Mutations in a minibinder against biotin carboxyl carrier protein

The target is the biotin carboxyl carrier protein of acetyl-CoA carboxylase from Lactobacillaceae.

Target sequence: MTLEEIQAIIRQINDSDIREINLDYQDIHLYLNKNENSHQTAGTVSQGSTPAKSEKPSEEAQPTEQTKNQSAESPKTEATTIKAPLVGVIYLKPSPDQPAYKKVGDHVSAGEVVCVIEAMKMMTEIKSKVAGTISKILVENEEVVEYDQPLFEVTK

Starting binder: GPLYINATIEKKDDSPYDRILAASERARSEFIRLLGDNFGMALLREVEPDGTYYNVNYAYKFPASESKDTVLEYMKRMLYAIYEISRQ

Predicted structure:
């Protein structure tokens, strides 16, 4: 990418309704923000008032391992994993008041939603690419996950 | 590591939603066709009293052998796609 191409991209962003953009790849980090200053300058004298909603209510997800009975189930050699497509926070439920999308033992079809991942203000449905049975759930609700982190095991 | 791009687009109201959605779906289809299963995209919409906000997120893990020039070309294409979404 040449200097001229970078300048053209910056001009395009500046002339658009894009208010904020963040790009991350290895050691490349691009962050641009076009804040309107009238109300934000006055209101953000201190550190940005991040919503406290996700700060404290998340309980320590330190489950006692295998507090649930260990399953005497035979190992399956044909298991496939469903992995995180991006870094973010996993939600196994559509809302706190609703049951999980899937539980261990549930059947899943190709294209079926198994959970949601939140990154910043984005919610992405994570869909299974294979049909089978959920044999394990490898993450907890509201857990921060990395790209390519295993989320579910599915057996045929 | 993977490539992540996140953009926030602010509109005065929700009137361009159908056009933004169509542009977003067009971009999604194109990148899935070019990059396949490792491409992730989402569009989120939040309607607030002071405006309507659209968040566009792209994620893609390039093969380890991928050249720097190819990575930069796709970055440019993704930024341009976000710009086209923002113009609606």

All structures and outcomes here are computed predictions rather than measurements, so real binding may differ.

The first design, D37K, comes out ahead in the prediction and becomes the current lead. In this binder loop, the aspartate forms a salt bridge with target K129, whereas the lysine only grazes target V144. The binder shifts, bringing its P2 against target V89, its R28 against target E146 and its Y4 into a hydrogen bond with the backbone of target E118. The charge reversal probably helps by favoring this new placement, since the lysine itself contacts so little.

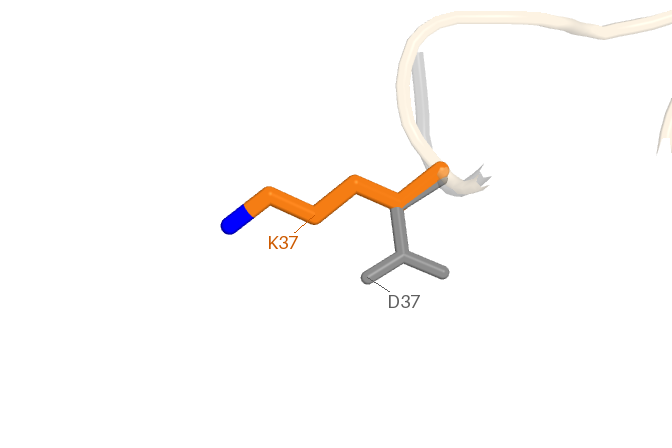
D37K with the old binder laid onto the new pose, the old side chain gray and the new one orange; target residues, blue in other close-ups, are too distant to be drawn. Throughout, dashed lines are the polar contacts of just the one model drawn; the text counts only contacts that most of the models share.

K68R, added to that lead, falls far behind. Binder K68, in the second helix, has no steady target contact in the lead, and with arginine the binder cannot be placed reliably. The charge is unchanged, and the contacts do not explain the loss.

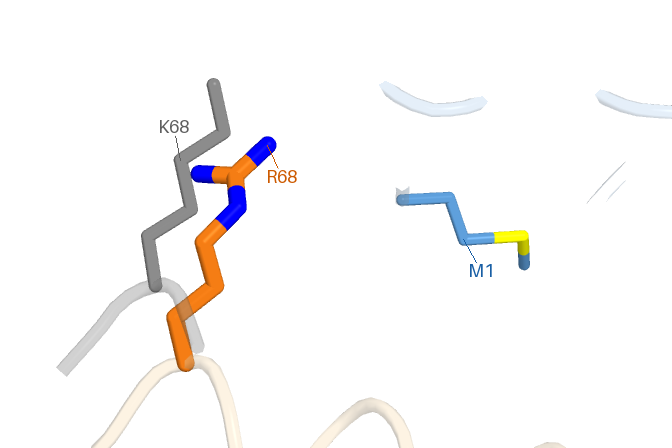
K68R with target M1.

With Y80W, the prediction is about level, so the tyrosine stays. The larger ring, on the second helix, rests against target Q12, which the tyrosine only brushes. Meanwhile binder K76 loses contact with target I9, so the gain and loss may cancel.

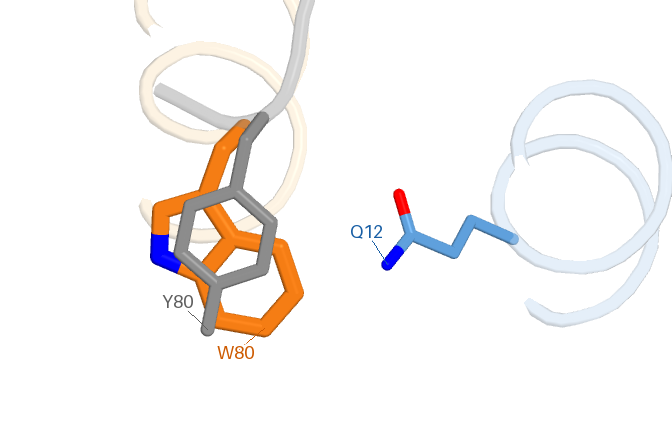
Y80W with target Q12.

Y4F+M41L comes out far behind. In the lead, Y4 in the binder's first strand pairs its backbone with target D24, hydrogen bonds to the backbone of target E118 and lies against target A119 and M120. Binder M41, in the second strand, makes a backbone hydrogen bond to target E146. The double mutant has no dependable placement, and this design alone cannot divide the blame.

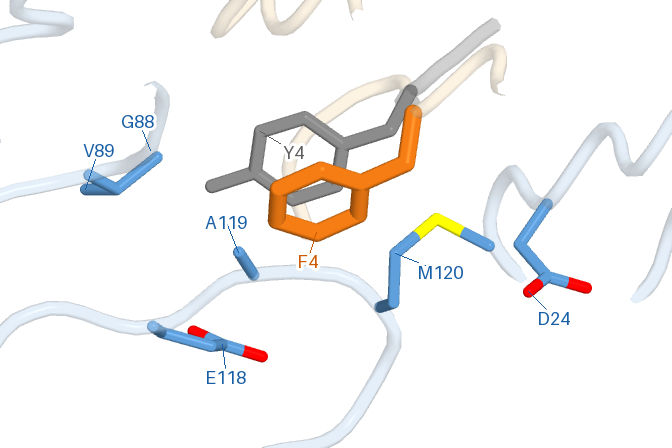
Y4F with target D24, V89, E118, A119 and M120.

M41L alone also lands behind the current lead, though less severely. The hydrogen bond to target E146 gives way to glancing contact with target V87 and E146, while binder A42 settles against V87. Because the lost bond uses the binder's backbone, the branched leucine may act indirectly, by changing how the strand sits.

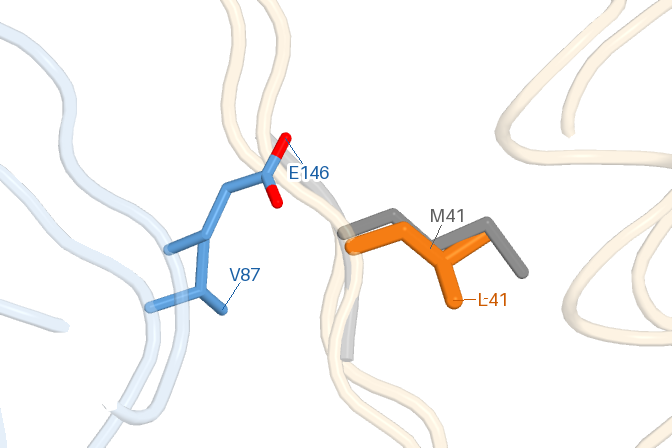
M41L with target V87 and E146.

A7F puts the design far behind in the prediction. The alanine, midway along the first strand, fits its methyl group against target I21, and with phenylalanine the model finds no convincing complex. A likely reason is that closely paired binder and target strands leave no room for a ring.

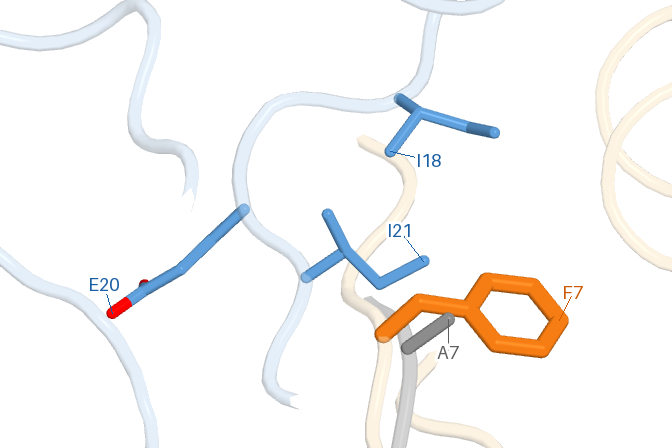
A7F with target I18, E20 and I21.

E10R+K11H trails the current lead by a wide margin. At the end of the first strand, binder E10 forms a salt bridge with target R19, and binder K11 forms one with target D17. Arginine would face a like charge, and a mostly neutral histidine is a poor substitute for lysine opposite an aspartate. Either could matter, but they change together and the variant's placement is uncertain.

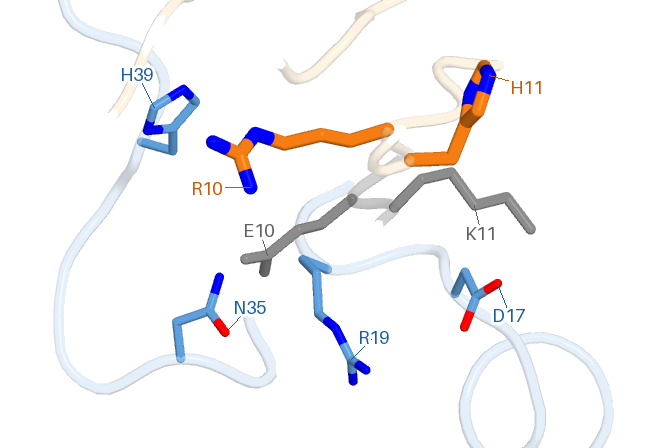
E10R+K11H laid onto the earlier design's pose, with target D17, R19, N35 and H39.

For G1D+A7V, the prediction comes out far behind. Binder G1 only skims target Y25 and Q26, A7 sits against target I21, and the variant has no reliable pose. Together with A7F, this suggests that even valine is too bulky at position 7, although the added charge at the binder's N-terminus could also be responsible.

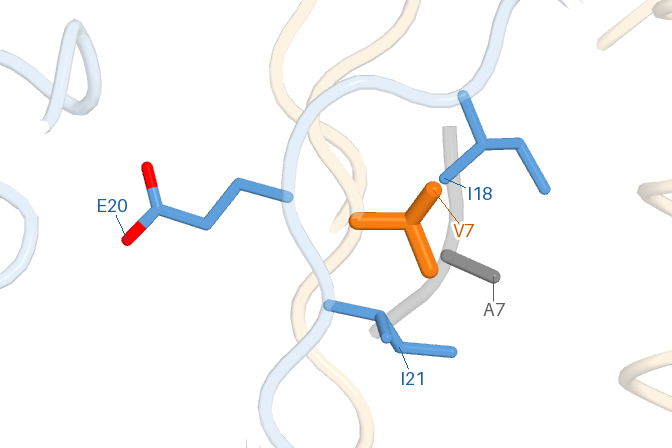
A7V with target I18, E20 and I21.

E48K ends up far behind the current lead. This second-strand glutamate has no consistent target partner in the lead, yet with lysine the binder cannot be positioned with confidence. The change in overall charge may play a part, but the contacts offer no explanation.

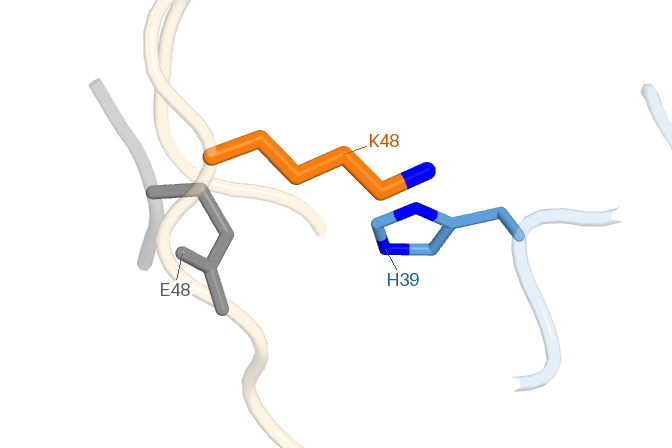
E48K laid onto the earlier design's pose, with target H39.

Y4F+F62S comes out far ahead in the prediction, and both mutations join D37K in the current lead. Binder F4 keeps the backbone pairing with target D24 and lies against target E118, A119 and M120, without the tyrosine's hydrogen bond. At binder loop position 62, serine gives up most of the phenylalanine's contact with target Y25. Elsewhere, binder K61 now rests against target V89 and E142, and binder K68 gains a salt bridge with target D27, while binder M75 leaves target Y25.

Removing the bulky loop ring may let the neighboring lysines settle better. Still, F62S is not tested alone, and Y4F also appears in a design that falls far behind, so the credit belongs to the pair.

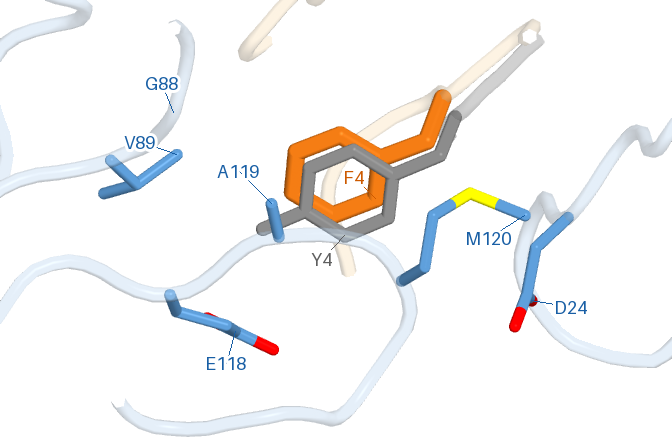
Y4F with target D24, G88, V89, E118, A119 and M120.

I82S runs about even with the new lead and is not kept. The isoleucine, in the second helix, makes hydrophobic contact with target I18, which serine hardly reaches. Binder L3, I5 and A7 lose contacts with target L23 and I21, while binder F4, T8 and E10 gain contacts with target V89, E20 and N35, respectively. The interface appears to trade one set of interactions for another.

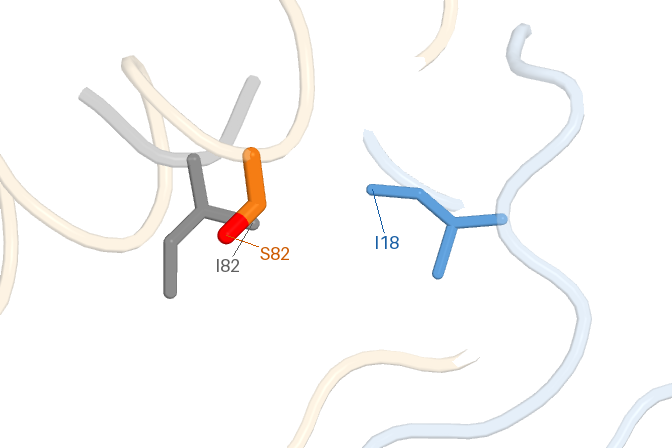
I82S with target I18.

P2W+G40R drops far behind in the prediction. Tryptophan near the binder's N-terminus keeps the proline's contact with target V89 and adds target V144. In the second strand, where glycine makes only faint contact, arginine forms a salt bridge with target E143 and a hydrogen bond to the backbone of V144. However, the pose shifts, and binder L3, F4 and M41 lose interactions with target L23, E118 and E146, respectively. The larger side chains seem to win local contacts at the expense of the overall fit.

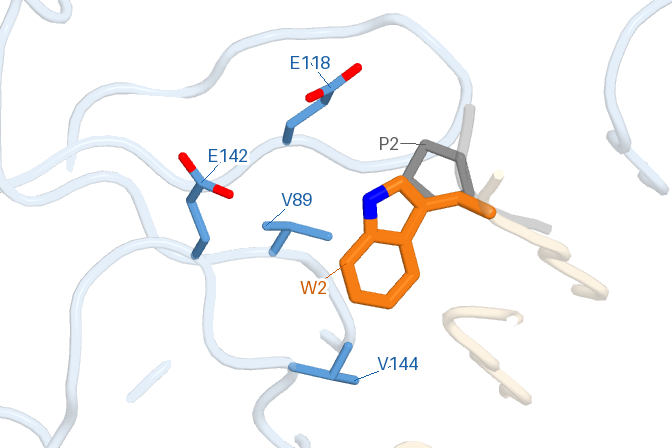
P2W with target V89, E118, E142 and V144.

E10D+L72H leaves the prediction essentially unchanged, and the current lead stands. The shorter acid at binder position 10 retains both the backbone pairing with target D17 and the salt bridge with target R19, consistent with charge mattering more than length. In the second helix, histidine keeps the leucine's contacts with target Y25 and I28 and adds a hydrogen bond to the backbone of target M1, with no net benefit for the pair.

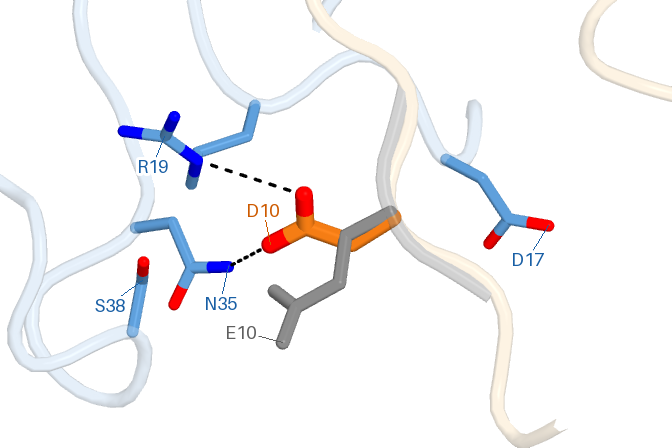
E10D with target D17, R19, N35 and S38.

With N38I, the design comes out far behind. The asparagine, in a binder loop, only brushes target V144, and the isoleucine variant has no trustworthy placement. So light a contact does not explain the result. Asparagine can adopt turn geometries that suit a beta-branched residue poorly, so the loop's shape may be at stake.

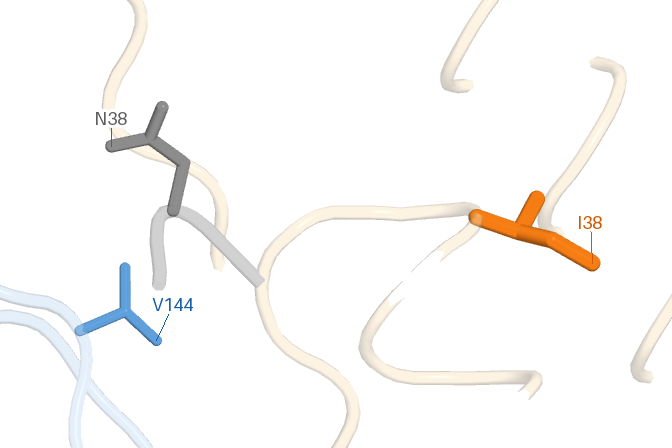
N38I laid onto the earlier design's pose, with target V144.

P2V+S86Q falls behind the current lead. Valine preserves the proline's contact with target V89. At the end of the second helix, glutamine keeps the serine's contact with target I18, reaches target S16 and hydrogen bonds to the backbone of target D17. Despite some further gains, binder K61 loses its packing against target V89 and E142, and binder L72 leaves target Y25. Those losses may outweigh the additions, though neither mutation can be singled out.

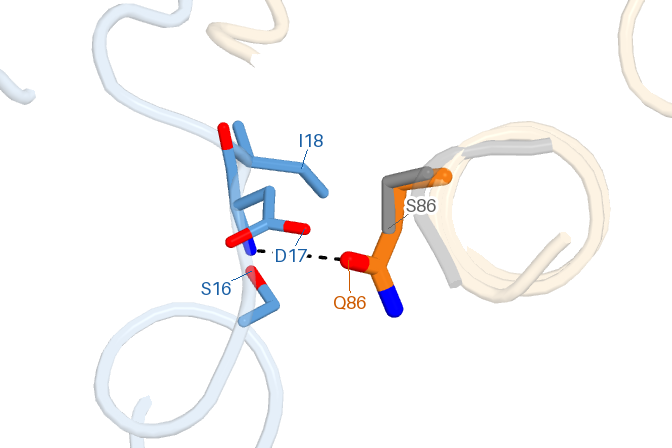
S86Q with target S16, D17 and I18.

The best design overall is Y4F+D37K+F62S, which comes out far ahead of the start and has a confidently predicted interface.

Final binder: GPLFINATIEKKDDSPYDRILAASERARSEFIRLLGKNFGMALLREVEPDGTYYNVNYAYKSPASESKDTVLEYMKRMLYAIYEISRQ

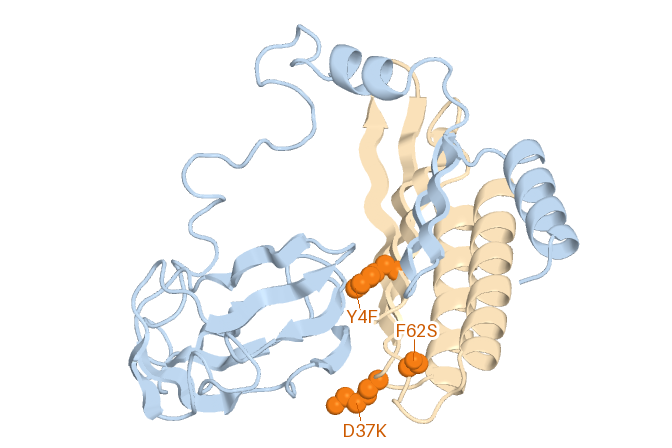
The whole final complex, with the target pale blue, the binder pale orange and the side chains of Y4F, D37K and F62S as orange spheres.

The predictions favor a binder whose first strand pairs with the target along D17 to D24, through the backbones of binder residues 4, 6, 8 and 10. Hydrophobic binder L3 and I5 and a small A7 cover target I21, L23 and Y25, while an aromatic ring at binder position 4 meets target E118 to M120. An acid at binder position 10 and lysine at 11 complement target R19 and D17.

The binder's second helix adds nonpolar V71, L72, M75 and L79 against target M1, I9, L23, Y25 and I28, with some tolerance for substitution at binder positions 72, 80 and 82. Around this core, binder R28, E48, K61, K68 and K76 form salt bridges in the final model with target E146, K56, E142, D27 and E5, respectively. The predictions also prefer lysine to aspartate at binder position 37, and F4 together with S62.

In the backgrounds tried, they disfavor bulk at binder position 7, replacing both charges at 10 and 11, enlarging 2 and 40 together, and the mutations N38I, M41L, E48K, K68R and P2V+S86Q. Extra contacts alone do not bring better predicted binding, particularly when they displace existing ones.